# Nanobody design against bacterial phosphocarrier protein HPr

Target, HPr: MATIQTTIEIKEGDGLHARPASELAALAKTFKSDITLGFASKEANARSIISMLALGLKKGSVINLKADGEDSEEAIQEVIKFFENIH

Starting nanobody, numbered sequentially along the chain: QVQLQESGGGLVQTGGSLRLSCKASGRTSGTFDMAWSRQAPGKQREFVASIDLGSGDPYYSGSVKGRFTVSRDNAKETVYLQMNDLKPEDSAVYYCAAIQYIKGTTSPTPLVYWGRGTQVTVSS

Backbone model:
């Protein structure tokens, strides 16, 4: 139903490598909304670890975060918190 | 260690179809995702499709969505990529990947394994 988009910058850590990608996938699976990460004209579904790894995100990457679904507001806020707490 | 063997590549005309297979062998327990990526000469490896082995949910890159279908046969420990309406831009070496957790740890780390790849060539 609702589509919410925002941008976030990865300020800490080594980006979205295998462990944080796995954690984000687990988080994404708790929501009904489809959560999409966009970077450098590529997109990844947050439920797909390999698609997220393929984005090549690093510290300093600015990504487009999109949530589309009935719980999209909660989903987007939880994903923002995830990236703010990434080590 | 898990070993991944891709097969089904070959030469096909534009508009044609191919089906790739990726058979997992060796230590396959703990595999929860499998995926396809591809690499054309002079380009970086790019994501094509993935599948959650538990739920069967598929995910696709925008460039292949609607043309490719990923599927699984857990009994055969095999994942497939059905490629329809092939274009010259789809020419690449296609690699299978598997993601496993190492059991017996309190903080499991996912490991990514890659196959050797299979060549797909789409002629004009």
């Amino acid at each position: 139903m609702a589509t919410i988009q925002t941008t976030i910058e990865i300020k800490e850590g080594d980006g979205l490598h295998a462990r944080p990608a796995s954690e984000l996938a687990a988080l994404a699976k708790t929501f009904k909304s489809d959560i999409t990460l966009g970077f450098a004209s590529k997109e990844a579904n947050a439920r797909s670890i390999i698609s997220m790894l393929a984005l090549g995100l690093k510290k300093g990457s600015v990504i487009n975060l999109k949530a589309d679904g009935e719980d999209s507001e909660e989903a987007i806020q939880e994903v923002i918190k995830f990236f703010e707490n990434i080590h | 260690q898990v070993q991944l063997q891709e097969s089904g590549g070959g030469l096909v005309q534009t508009g044609g179809s191919l089906r790739l297979s990726c058979k997992a062998s060796g230590r396959t327990s703990g595999t929860f995702d499998m995926a396809w990526s591809r690499q054309a000469p002079g380009k970086q490896r790019e994501f094509v499709a993935s599948i959650d082995l538990g739920s069967g949910d598929p995910y696709y890159s925008g460039s292949v969505k609607g043309r490719f279908t990923v599927s699984r046969d857990n009994a055969k420990e095999t994942v497939y990529l059905q490629m329809n309406d092939l274009k010259p831009e789809d020419s690449a070496v296609y690699y299978c990947a598997a993601i496993q957790y190492i059991k017996g740890t309190t903080s499991p780390t996912p490991l990514v394994y890659w196959g050797r790849g299979t060549q797909v060539t789409v002629s004009s």

All structures and binding outcomes here are computational predictions, and none has been measured.

## Around target Asn45, Ile49 and Ile50

The first step, Tyr59Trp in the binder's CDR2, was a predicted loss. Tyrosine had rested against target Asn45, Arg47 and Ser48. Tryptophan kept Asn45 and reached Ala44 but left Arg47 and Ser48, which suggested that the larger ring fitted this mostly polar surface less well. The starting design remained the baseline.

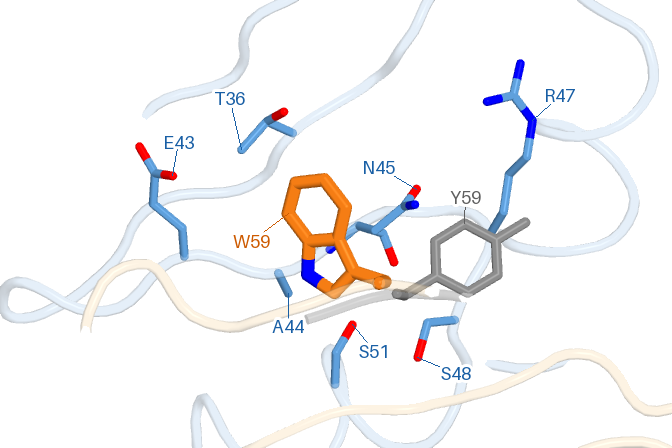
Tyr59Trp near target Ala44, Asn45, Arg47 and Ser48, with the old side chain in gray, the new one in orange and target residues in blue. Here and below, any dashes link polar atoms that lie close in one sampled model; the description keeps to bonds found in a majority of the models.

Phe32His, in CDR1, was predicted to be harmless, though it brought no gain and was not kept. Phenylalanine had leaned on target Ile49, while the more polar histidine made no lasting contact. That particular hydrophobic contact therefore seemed to contribute little.

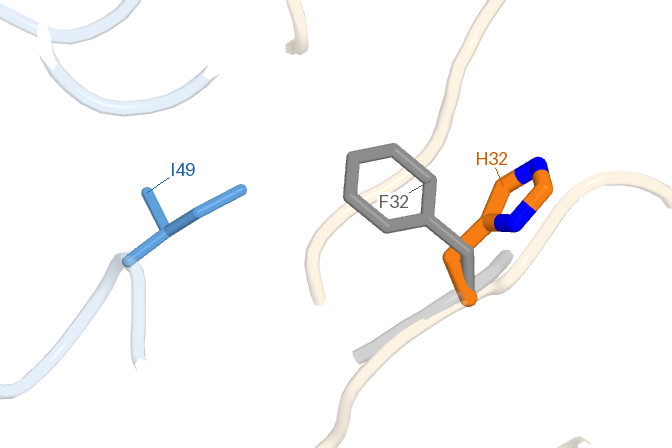
Phe32His beside target Ile49.

With Ile99Val in CDR3, the nanobody was more likely to bind, by the model. Isoleucine had touched target Ile49 and Ile50. Valine, shorter by a carbon, kept only Ile50, but binder Val112 now met Ile50 too. A smaller hydrophobic side chain may have let the loop settle more closely around that residue. This design became the baseline.

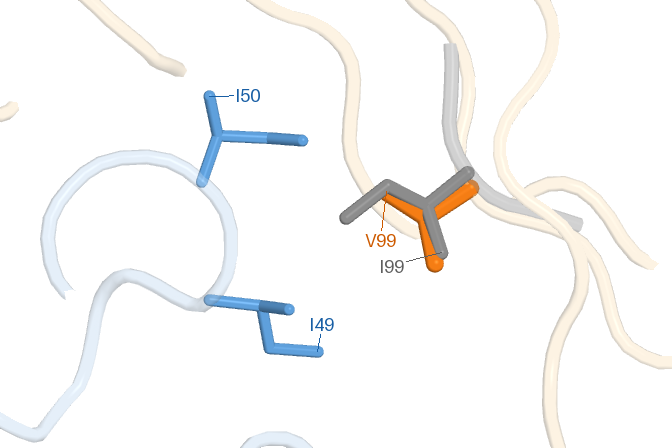
Ile99Val next to target Ile49 and Ile50.

## CDR1, CDR3 and the helix at target Ala18 to Ser22

The next step paired Phe32Met in CDR1 with Pro110Ala in CDR3 and gave a large predicted loss. Methionine only grazed target Ser22 and Ile49. Proline had lain across target Ala18, Arg19 and Ser22, whereas alanine reached Ala18 alone. Binder Tyr101 also lost its hydrogen bond to Ser22, and binder Val112 left target Ile50. Binder Asp33 gained a hydrogen bond to the backbone of Ile49, which evidently did not compensate. This step alone could not divide the loss between the edits.

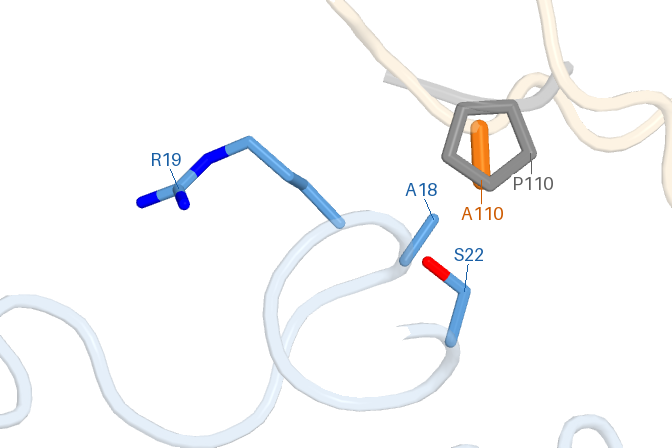
Pro110Ala against target Ala18, Arg19 and Ser22.

Asp33Trp in CDR1, together with the reversion Val99Ile, made the nanobody far less likely to bind, by the model. Aspartate had only brushed target Ile49, and valine had sat on Ile50. The variant could not be placed reliably on the target, so there were no new contacts to interpret. The starting design had accommodated Ile99, making the bulky tryptophan the likelier cause, although it was never tested alone.

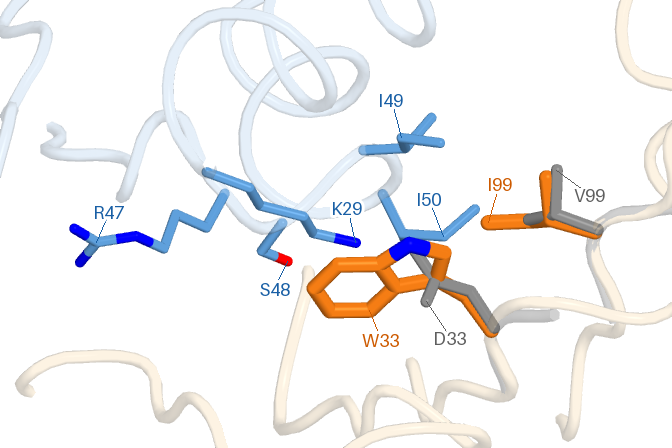
Asp33Trp and Val99Ile, laid onto the earlier design's pose, near target Ser48, Ile49 and Ile50.

Pro110Ala by itself was far inferior by the score. In place of proline's contact with target Ala18, Arg19 and Ser22, alanine just skimmed Ala18 and Ser22, and the hydrogen bond from binder Tyr101 to Ser22 disappeared again. The edit was thus sufficient for a large loss without Phe32Met. Proline offers both a nonpolar ring and a constrained backbone, and either may have helped hold CDR3 against the helix.

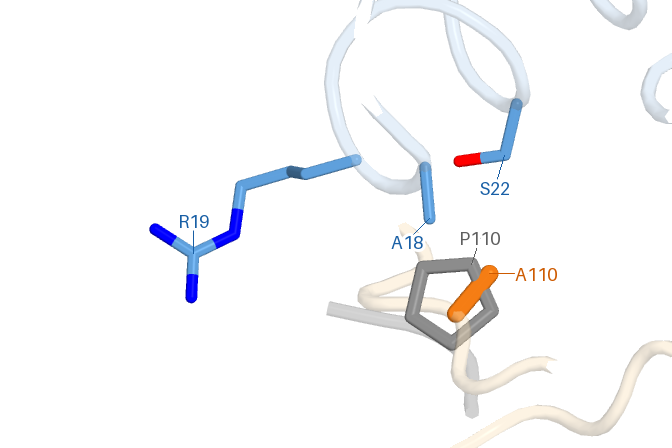
Pro110Ala alone, facing target Ala18, Arg19 and Ser22.

Combining Phe32Ile and Asp33Ile in CDR1 was predicted to be very harmful. The original phenylalanine had packed against target Ile49, with the aspartate at the edge of the same residue. The new design had no dependable binding orientation, leaving the cause uncertain. Adding hydrophobic side chains near a hydrophobic target residue was clearly not enough, and the baseline stood.

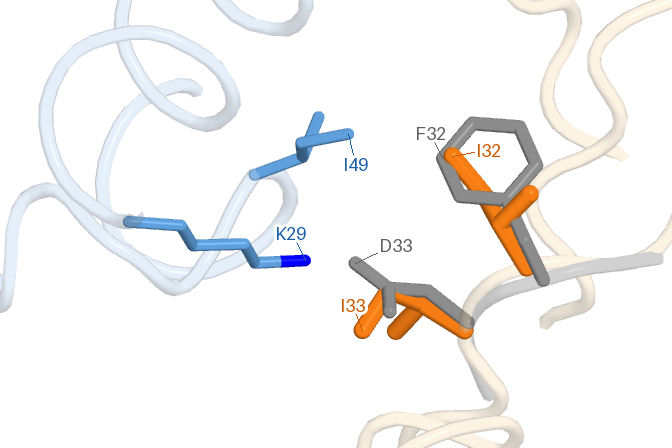
Phe32Ile and Asp33Ile, laid onto the earlier design's pose, near target Lys29 and Ile49.

## Around target Lys29, Asn45 and Ser22

A large predicted loss followed Asp52Arg in CDR2 combined with Thr109Asn in CDR3. Aspartate had formed a salt bridge with target Lys29, and threonine had lain against target Arg19. The model found no convincing complex for the variant. Putting a positive charge opposite a lysine was a plausible cause, but the effect of the asparagine could not be separated from it.

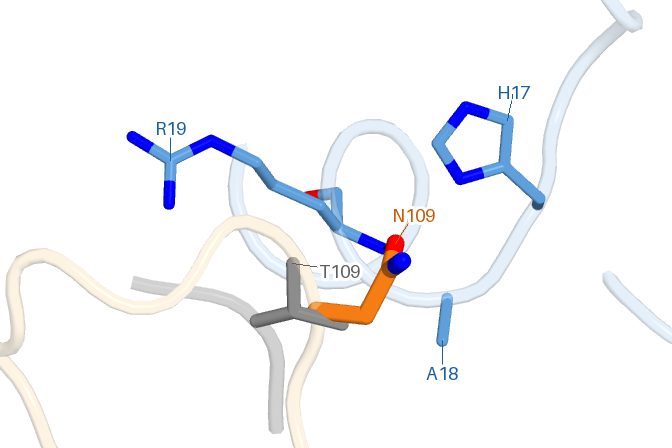
Thr109Asn near target His17, Ala18 and Arg19.

Tyr59Asn left the nanobody much less likely to bind, by the model. Tyrosine had spanned target Asn45, Arg47 and Ser48, and with asparagine no trustworthy pose emerged. The short side chain may have lacked the reach to cover this patch. Since tryptophan had also done worse, size alone did not explain the preference.

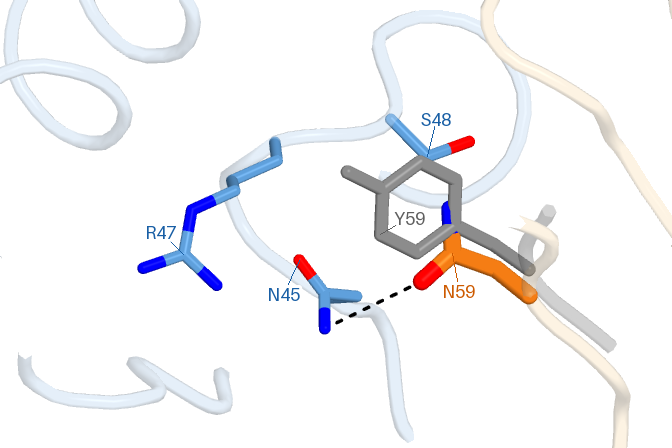
Tyr59Asn near target Asn45, Arg47 and Ser48.

Ala35Leu in CDR1 with Tyr101Val in CDR3 was far inferior by the score. Alanine had sat against target Ile50, and tyrosine had hydrogen-bonded to target Ser22. Leucine might have crowded Ile50, and valine has no hydroxyl to make that bond. With no reliable placement and neither edit tested alone, both explanations stayed tentative. The baseline still differed from the start only by Ile99Val.

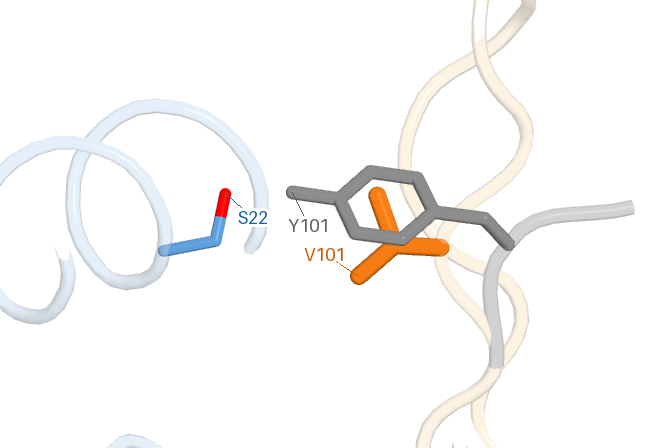
Tyr101Val, laid onto the earlier design's pose, near target Ser22.

## Target Ser48 to Ile50 and the neighboring strands

Asp33Glu in CDR1 was predicted to be helpful. Where aspartate had hardly reached target Ile49, glutamate hydrogen-bonded to Ser48 and to the backbone of Ile49 and Ile50, while packing along that whole stretch. The charge was unchanged, so the extra methylene probably mattered by bringing the carboxylate within range. Backbone NH groups at the start of a helix often lack partners and suit such an acceptor. Binder Pro110 lost touch with target Arg19, but the edit was carried into the baseline.

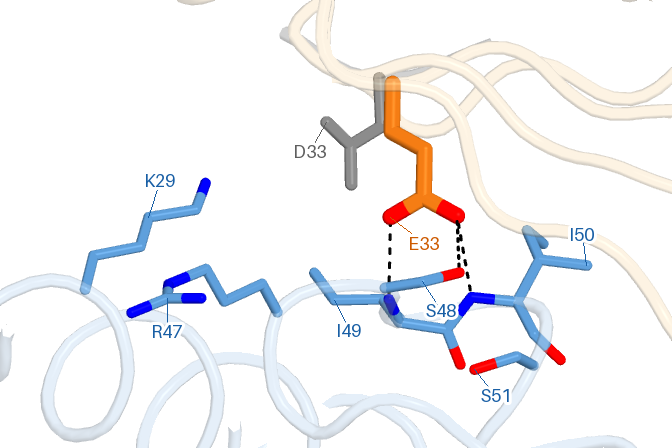
Asp33Glu beside target Ser48, Ile49 and Ile50.

Thr31Ile in CDR1 and Asp57Arg in CDR2 together gave a predicted gain. Position 31 had no persistent target contact before or after. Asp57 had none either, but arginine formed a salt bridge with target Asp34 and packed against target Arg47, despite their like charges. Binder Tyr59 shifted from target Arg47 and Ser48 toward Ala44 and Ser51, and binder Val112 left target Ile50. The new salt bridge offered the most direct explanation, though the arginine was not tested separately. Both edits entered the baseline.

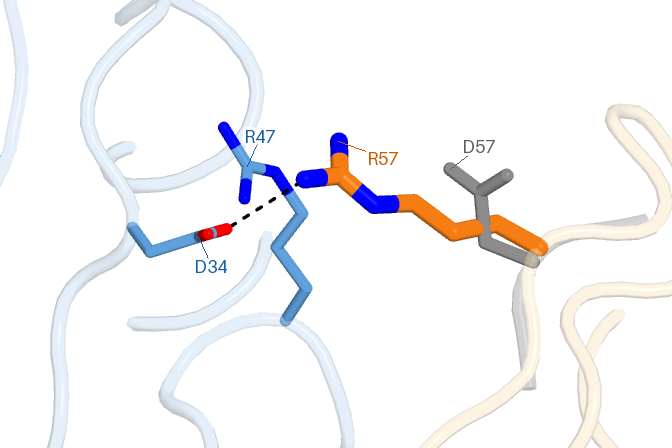
Asp57Arg near target Asp34 and Arg47.

Tyr59Glu left the score essentially unchanged and was not adopted. Tyrosine had by now been resting on target Ala44, Asn45 and Ser51. Glutamate kept to Asn45 and hydrogen-bonded with it, but came near the like charge of target Asp34, while binder Pro108 lost contact with target Arg19. The new bond may have offset those costs. An aromatic ring was therefore dispensable on this baseline, which differed from the one used for tryptophan and asparagine.

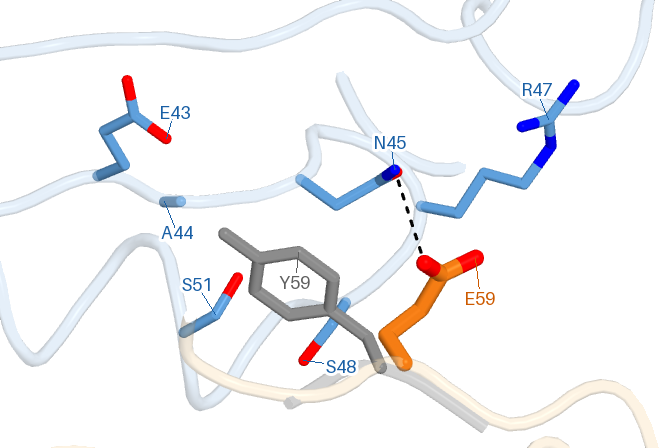
Tyr59Glu near target Ala44, Asn45 and Ser51.

## Target Ser48, Ile49 and the Ser22 helix

Glu33Ser in CDR1 plus Ser50Asp in CDR2 was predicted to be strongly harmful. Serine at 33 kept none of glutamate's contacts with target Ser48, Ile49 and Ile50. Aspartate at 50 preserved the original serine's hydrogen bond to target Ser48 and also packed against it. Binder Tyr59 regained Ser48, while binder Pro108 left target Arg19. The contacts pointed toward the missing glutamate, without excluding a cost from the aspartate.

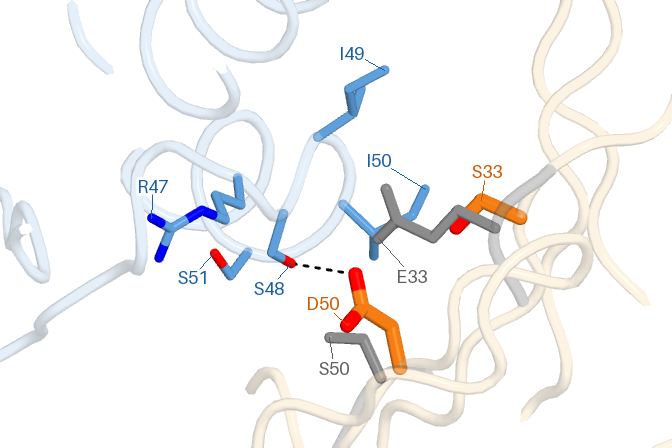
Glu33Ser and Ser50Asp near target Ser48, Ile49 and Ile50.

Pairing Glu33Ser with Phe32Thr also produced a large predicted loss. Neither new side chain held a contact with the target, so phenylalanine's packing on Ile49 vanished along with glutamate's hydrogen bonds. Binder Tyr59 moved back to target Arg47 and Ser48, binder Tyr101 packed against target Ser22, and binder Pro108 again left target Arg19. Glu33Ser was common to both of these pairs, and position 32 had earlier tolerated histidine. That strengthened the case for the glutamate without isolating it.

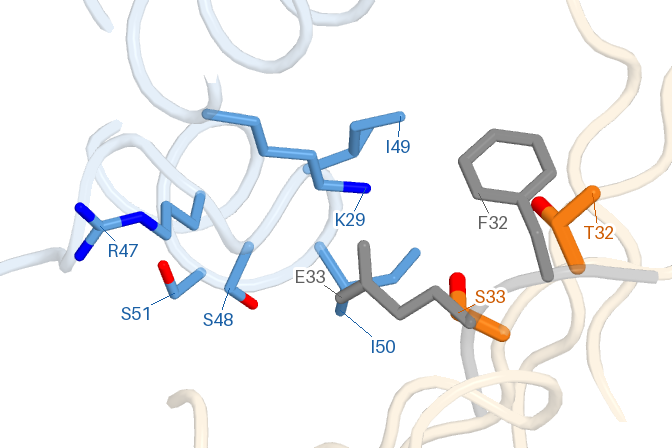
Phe32Thr and Glu33Ser near target Ser48, Ile49 and Ile50.

Pro110Gly in CDR3 was inferior by the score. Proline's packing on target Ala18 and Ser22 gave way to a backbone hydrogen bond with Ser22. Binder Pro108 moved from target Arg19 to Ala26, and binder Val112 returned to target Ile50. As with alanine, removing the ring seemed to cost packing and loop rigidity. The loss was milder than with alanine, though the baselines differed, and proline was retained.

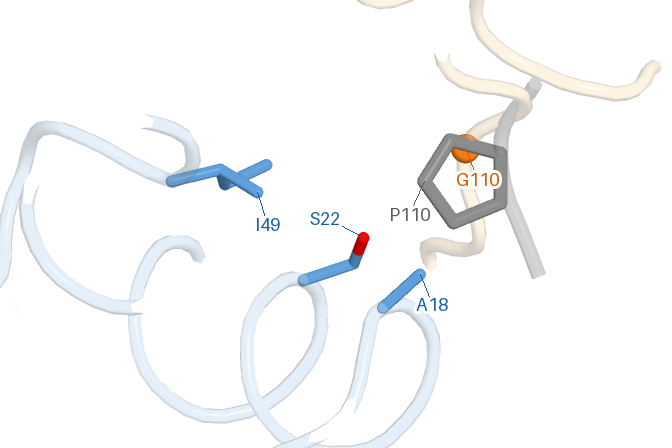
Pro110Gly near target Ala18, Ser22 and Ile49.

## The assembled interface

The best design carried Thr31Ile, Asp33Glu, Asp57Arg and Ile99Val. It was far more likely to bind than the starting nanobody, by the model, and its interface was predicted with confidence.

Final sequence: QVQLQESGGGLVQTGGSLRLSCKASGRTSGIFEMAWSRQAPGKQREFVASIDLGSGRPYYSGSVKGRFTVSRDNAKETVYLQMNDLKPEDSAVYYCAAVQYIKGTTSPTPLVYWGRGTQVTVSS

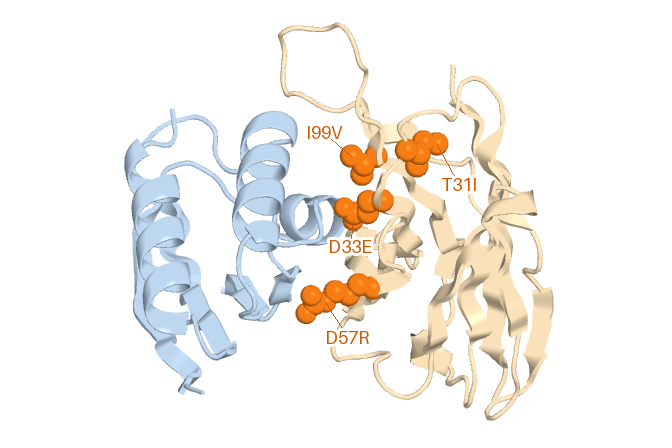
The final complex, with the target in pale blue, the binder in pale orange and side chains that differ from the start as orange spheres.

The predictions favored a binder that surrounded target Ile49 and Ile50 with well-fitted hydrophobic groups while satisfying their backbone. Binder Ala35, framework Phe47, Ala97 and Val99 enclosed Ile50, with valine preferred to isoleucine at 99. Val99 and the more replaceable Phe32 covered Ile49. Position 33 favored an acidic side chain long enough to reach target Ser48 and the adjoining backbone, and binder Ser50 supplied a further hydrogen bond to Ser48.

Around this center, the favored design matched charges, with binder Asp52 opposite target Lys29 and binder Arg57 opposite target Asp34, although neither position was tested alone. Position 59 accepted tyrosine or, on the later baseline, glutamate against target Asn45. At the helix, binder Pro110 was preferred against target Ala18 and Ser22, with binder Pro108 and Thr109 resting on target Arg19.

The predictions argued most directly against alanine or glycine at binder position 110 and tryptophan or asparagine at 59. On the weaker evidence of paired edits, they also disfavored serine or large hydrophobic residues at 33, a positive charge at 52, and enlarging Ala35 while removing Tyr101.